Designing a minibinder for a Hyphomicrobiales gene transfer agent protein

The target is a gene transfer agent protein from Hyphomicrobiales.

Target sequence: MSHPSAELQTTILGALTADAALTKLLGGPKIFDRVPERASFPYLTLGRTAVIDWSTGTEDGAEHILTLHVWAKGGSKQETYEIMDKIAGRLNDASLPLETHRLVNLRLQFAEARQEPDSPAYHGILRFRAVTEPLAS

Starting binder sequence: KIEVRIESNDDDDDWDELYRRLNKRLQDSGLAPLTIIGDDGIVIEFPDNVSPSSIAEFFRKFFDKDR

All structures and effects described here come from computation, and none has been measured experimentally.

Mutant 1. F63M, in the binder's second helix, is predicted to boost binding and becomes the baseline. The starting design has no reliable placement on the target, whereas M63 lies against target R48, T49, A50, I65 and R127, with a backbone hydrogen bond to R127. Flexible methionine probably fits this stretch of sheet better than a rigid aromatic ring.

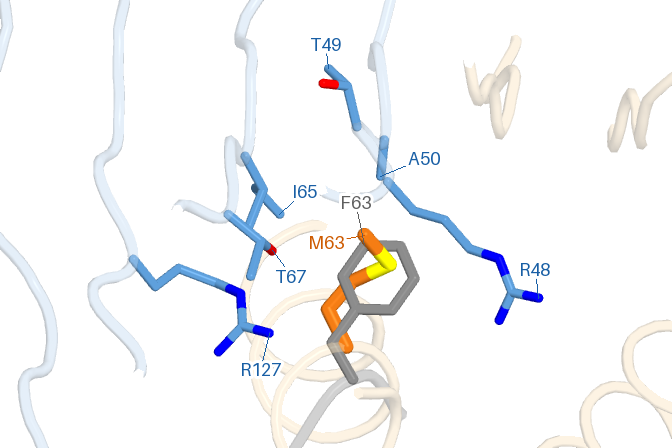
F63M with target R48, T49, A50, I65 and R127, showing the old side chain in gray, the new one in orange and target residues in blue. Throughout, dashed lines are the polar contacts of just the one model drawn; the text goes by what most predictions agree on, which may be fewer bonds.

Mutant 2. With I2T and E57R, predicted affinity increases, and both are kept. In the first strand, T2 only grazes target W54, which I2 rested against, and helix position 57 has no lasting contact either way. Binder I6, N9 and R60 gain packing with target R48, R34 and R129, respectively, while M63 loses its packing with target R127. The benefit may come from a small repositioning.

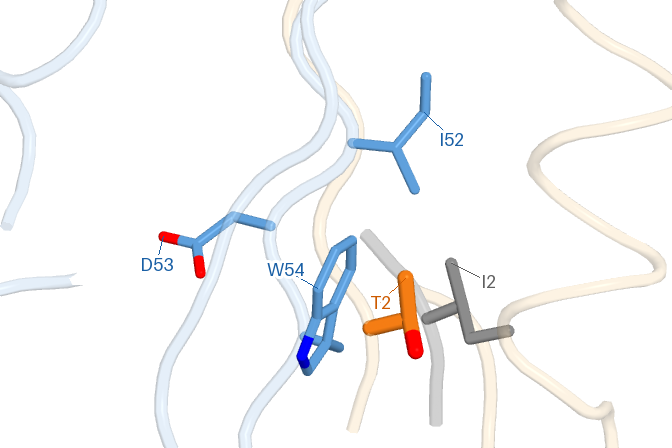
I2T beside target I52, D53 and W54.

Mutant 3. E7S, S8D and R60H together are computed to be favorable and join the baseline. S7 gives up a hydrogen bond to target S5 but adds one to target T49, alongside their backbone pairing. D8 adds a salt bridge to target R48. H60 still lies on target I65 and R129, trading a salt bridge with target E63 for a hydrogen bond and removing a positive charge beside R129. Any of these could help on such an arginine-rich surface.

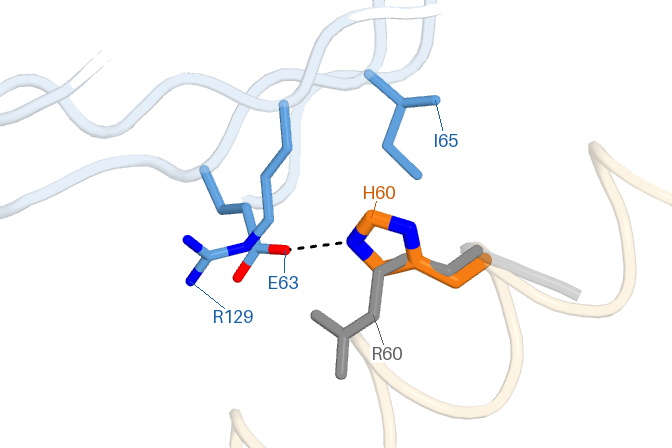
R60H with target E63, I65 and R129.

Mutant 4. Combining K1L, R5M, P52L and F59L is predicted to diminish binding, so the baseline stands. L1 makes little contact, M5 keeps the backbone pairing with target V51 and touches target H3, and L52 lies on target W54 as proline did. L59 gains packing with target A50 and I52, but neighboring H60 loses its hydrogen bond to target E63 and its packing with target R129, which may outweigh that gain.

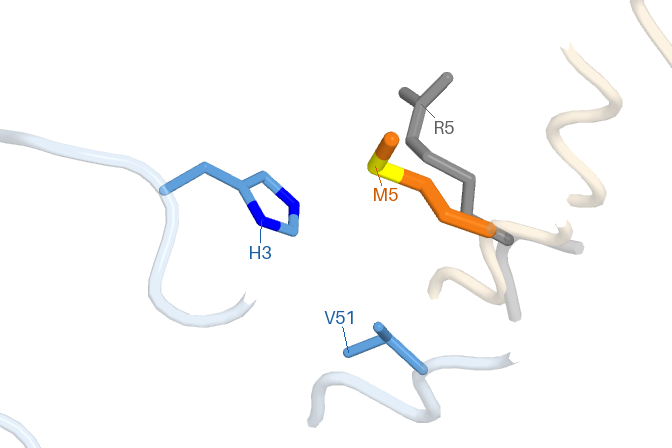
R5M with target H3 and V51.

Mutant 5. T2S, L18F, A56R and M63L cause a large decrease in predicted affinity and are dropped. No dependable pose remains. Binder T2 and A56 made only slight contact, while L18 lay against target R48 and M63 covered target R48, T49, A50 and I65. Branched leucine may fit poorly where methionine did, though the other substitutions could equally be responsible.

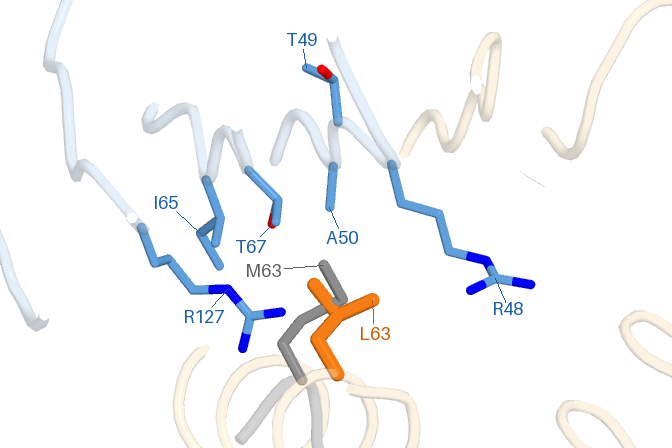
M63L with target R48, T49, A50, I65 and R127.

Mutant 6. The set E3L, R5Q, N9R and L18I is computed to be unfavorable and is not kept. L3 and Q5 preserve their backbone pairing with target D53 and V51. In the loop, R9 reaches target Q9 and L46 but gives up asparagine's contacts with target D33 and R34. In the first helix, I18 scarcely reaches target R48. These losses plausibly explain the decline.

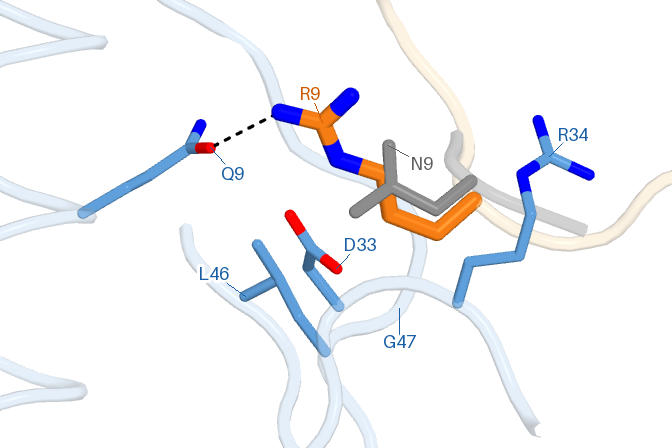
N9R with target Q9, D33, R34 and L46.

Mutant 7. V4L alone is predicted to diminish binding sharply and is discarded. Binder V4 sits on target I52, between two residues that pair with the target's backbone, and with leucine there is no credible pose. Valine favors strands, and the longer leucine may also crowd the pairing.

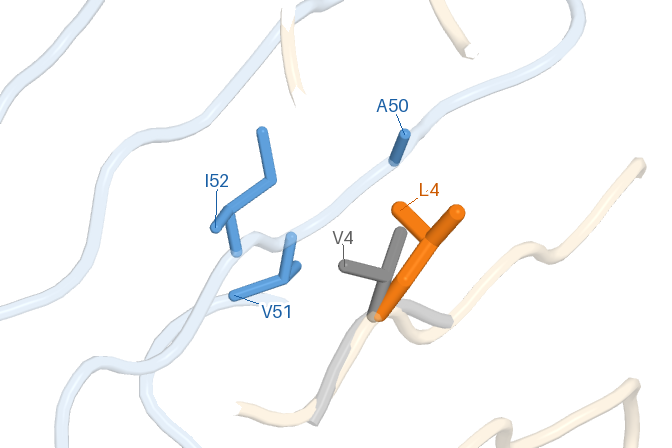
V4L beside target A50, V51 and I52.

Mutant 8. K1Y, R5D, P52L and D64T are computed to be strongly unfavorable, leaving the baseline unchanged. The complex can no longer be placed reliably. Binder K1 contributed little contact, but R5 paired with target V51, P52 lay on target W54, and D64 formed a salt bridge with target R127. Aspartate is a poor strand former, making R5D one suspect.

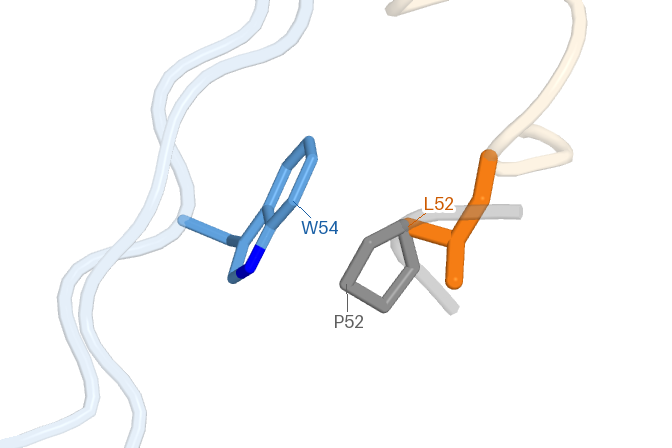
P52L beside target W54, with the mutant laid onto the baseline's pose.

Mutant 9. Predicted affinity decreases steeply with E3A, L18E, D64N and D66E, and none is retained. Again no convincing pose emerges. In the baseline, E3 pairs with target D53, L18 lies on target R48, and D64 and D66 form salt bridges with target R127 and R48. A charge at position 18 might disturb hydrophobic packing, but the four effects cannot be separated.

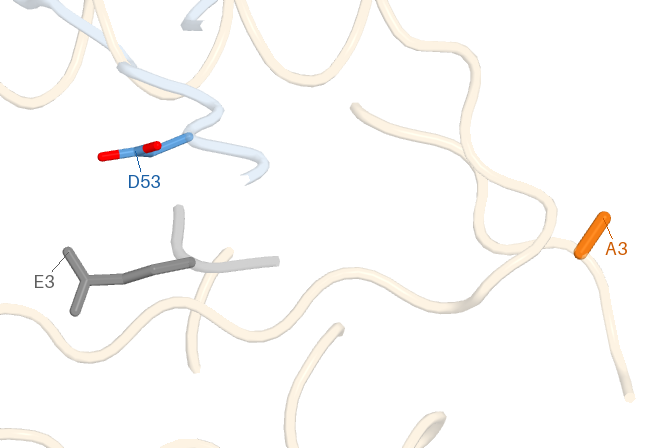
E3A beside target D53, with the mutant superposed on the baseline's pose.

Mutant 10. R25A, A56S and D66V are predicted to boost binding and form the new baseline. Position 25 stays out of contact. The S56 hydroxyl can hydrogen-bond to target E63, which alanine only brushed. V66 exchanges a salt bridge with target R48 for a backbone hydrogen bond, and binder R21 no longer sits near that like charge. These changes apparently outweigh the loss of binder P52 and I55 packing with target W54 and I52.

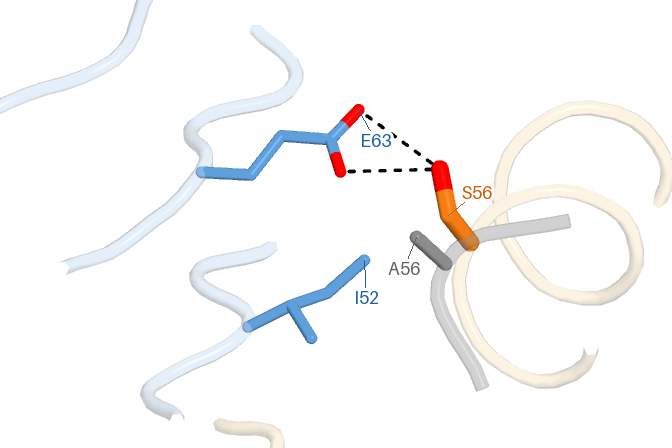
A56S with target I52 and E63.

Mutant 11. E3R, N9P and I37V leave predicted affinity about unchanged and are not adopted. R3 keeps the backbone pairing with target D53 and removes a clash of negative charges. P9 touches target D33 and L46 but loses asparagine's hydrogen bonds, and binder D11 loses its salt bridge to target R34. Position 37 makes no steady contact. Gains and losses may cancel.

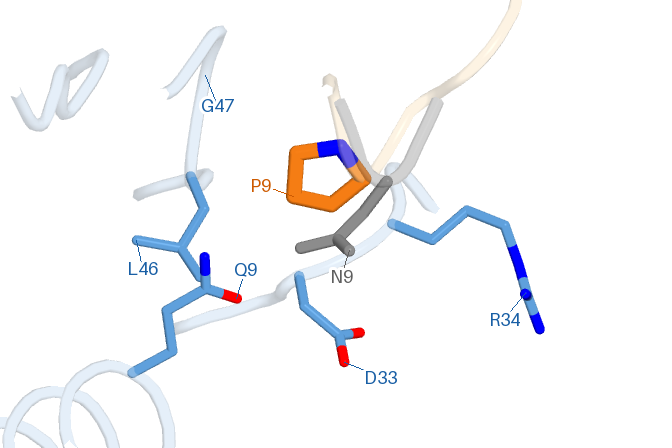
N9P with target Q9, D33, R34 and L46.

Mutant 12. E3S, R5D and S7D are computed to be highly unfavorable, and the baseline stays. The original residues pair with target D53, V51 and T49, and the mutant has no trustworthy pose. Although those bonds use the backbone, side chains influence its shape, and two new aspartates probably destabilize the strand.

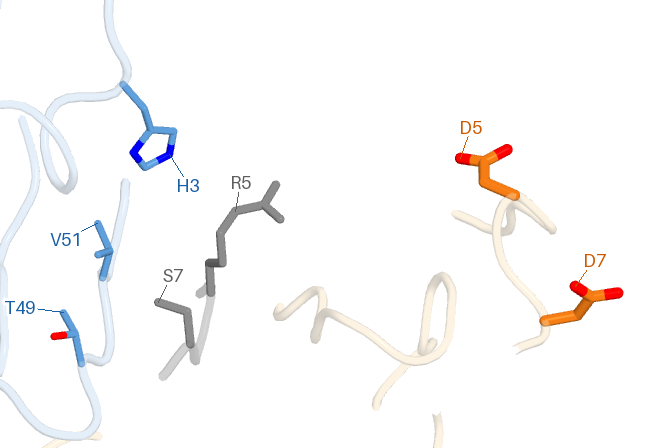
S7D and R5D with target H3, T49 and V51, the mutant overlaid on the baseline's pose.

Mutant 13. With E3Y, D10S, L18M and R67D, predicted affinity decreases, so all are set aside. Y3 and M18 preserve contacts with target D53 and R48, while S10 loses a faint one with target V35. Terminal D67 gives up packing with target I125 but forms salt bridges with target R48 and R127. Meanwhile, binder D11 loses its bridge to target R34 and V66 its hydrogen bond to target R48. New charge pairs do not guarantee a net gain.

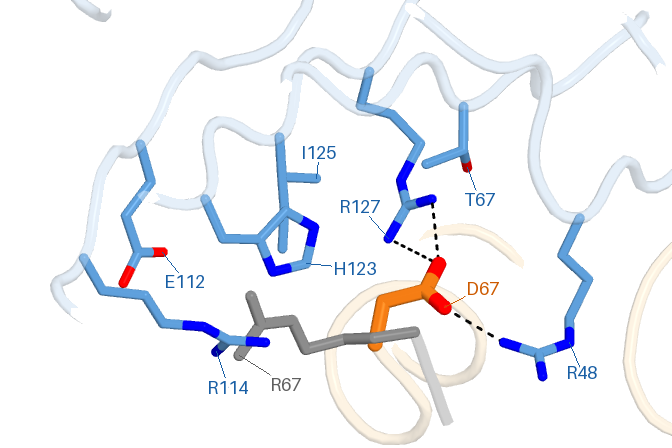
R67D with target R48, R114, I125 and R127.

Mutant 14. K1F, L18V, D48Q and V66S are predicted to diminish binding greatly and are left behind. F1 retains a backbone hydrogen bond to target T56, which binder Q48 now grazes, and S66 hydrogen-bonds to target R48. The shorter V18 hardly reaches R48, and binder N9 loses a hydrogen bond to target D33 and packing with target R34. These modest changes do not fully explain so large a drop.

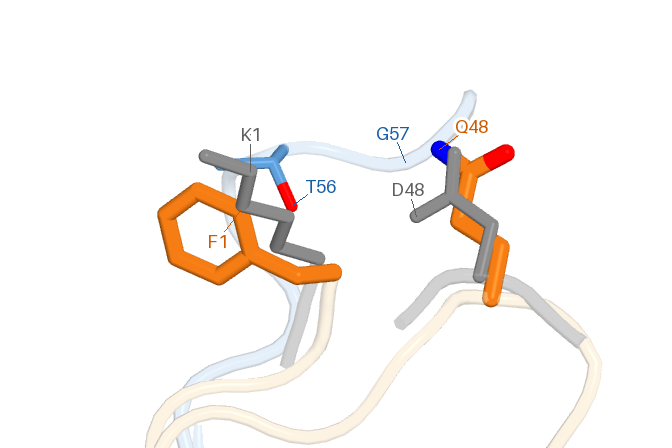
K1F and D48Q near target T56 and G57.

Mutant 15. K1P, E3R, D13V and R67P are computed to be favorable and are carried forward. R3 keeps its pairing with target D53 and P67 its packing with target I125, while like charges disappear from beside target D53 and R114. Binder N9 also gains a hydrogen bond to the target L46 backbone. P1 loses a hydrogen bond to target T56 and V13 a salt bridge to target R48, so reduced repulsion may be what tips the balance.

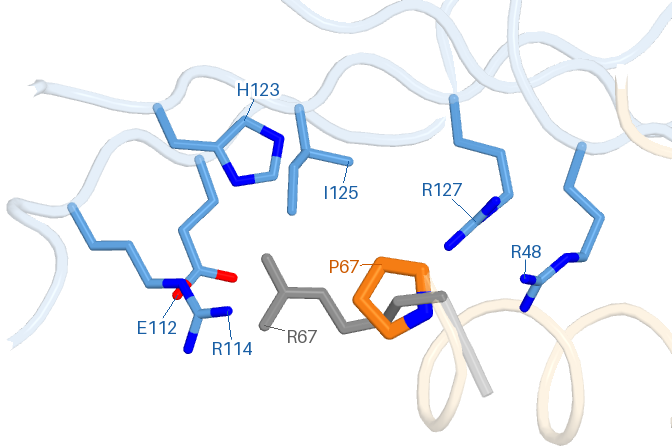
R67P with target R114, I125 and R127.

Mutant 16. Predicted affinity increases with I44V, P52L, D64A and V66N, which enter the baseline. V44 stays out of contact, L52 restores packing with target W54, and N66 keeps the backbone hydrogen bond to target R48. A64 gives up packing with target F110 and a salt bridge to target R127, and M63 loses its hydrogen bond to R127. Leucine against tryptophan may help, but P52L also appears in unfavorable mutants 4 and 8, so its own contribution is uncertain.

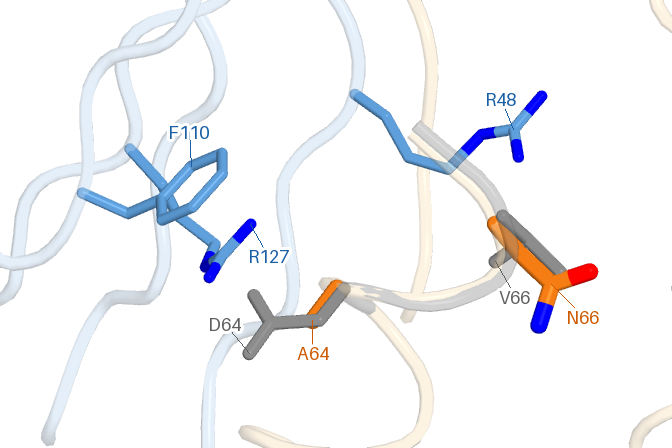
D64A and V66N with target R48, F110 and R127.

Mutant 17. V4A, D11S and P67F are predicted to diminish binding and are not kept. A4 still touches target I52, though with a smaller side chain, and S11 loses the salt bridge to target R34. F67 extends packing from target I125 to R114, and binder F59 gains contact with target I52, evidently without making up the difference.

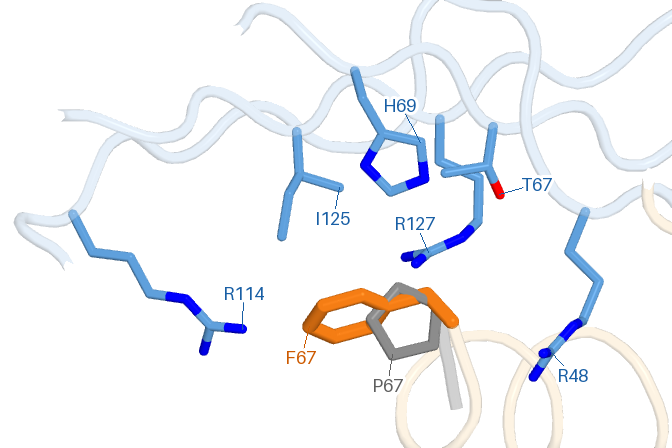
P67F with target R114, I125 and R127.

The best design overall is mutant 16, which has a confidently modelled interface and far better predicted binding than the start.

Final binder sequence: PTRVRISDNDDDVDWDELYRRLNKALQDSGLAPLTIIGDDGIVVEFPDNVSLSSISRFFHKFMAKNP

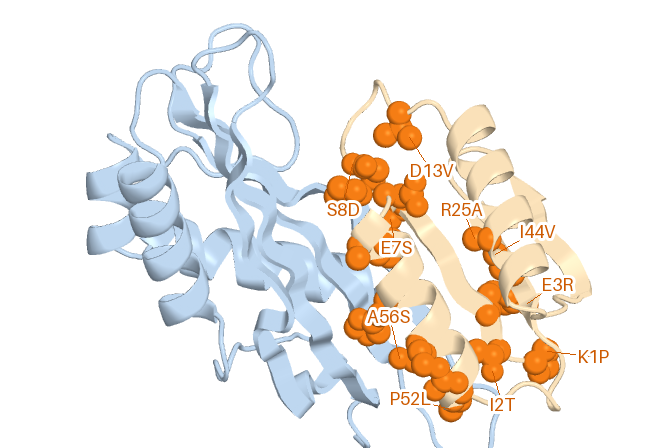
The final complex, with the target in pale blue, the binder in pale orange and side chains that differ from the start as orange spheres.

The predictions favor a binder that extends the target's sheet, with binder positions 3, 5 and 7 pairing with target D53, V51 and T49. Valine at position 4 suits target I52, and serine at 7 adds a hydrogen bond to T49. Along the second helix, the favored design places methionine at 63 over target R48, T49, A50 and I65, hydrogen-bonding S56 and H60 at target E63, and hydrophobic L52 and I55 on target W54 and I52.

Target R48 is a hub, receiving packing from binder I6 and L18, a salt bridge from D8 and a backbone hydrogen bond from N66. Binder N9 and D11 supply polar contacts around target Q9, L46 and R34, while P67 rests on target I125.

The predictions argue most directly against phenylalanine at 63 and leucine at 4. Every mutant replacing binder R5 or L18 also fares worse, although always alongside other substitutions. Like charges beside target D53, R114 and R129 seem best avoided, but extra salt bridges are no sure gain: the favored design gives up several while keeping its strand pairing and central packing.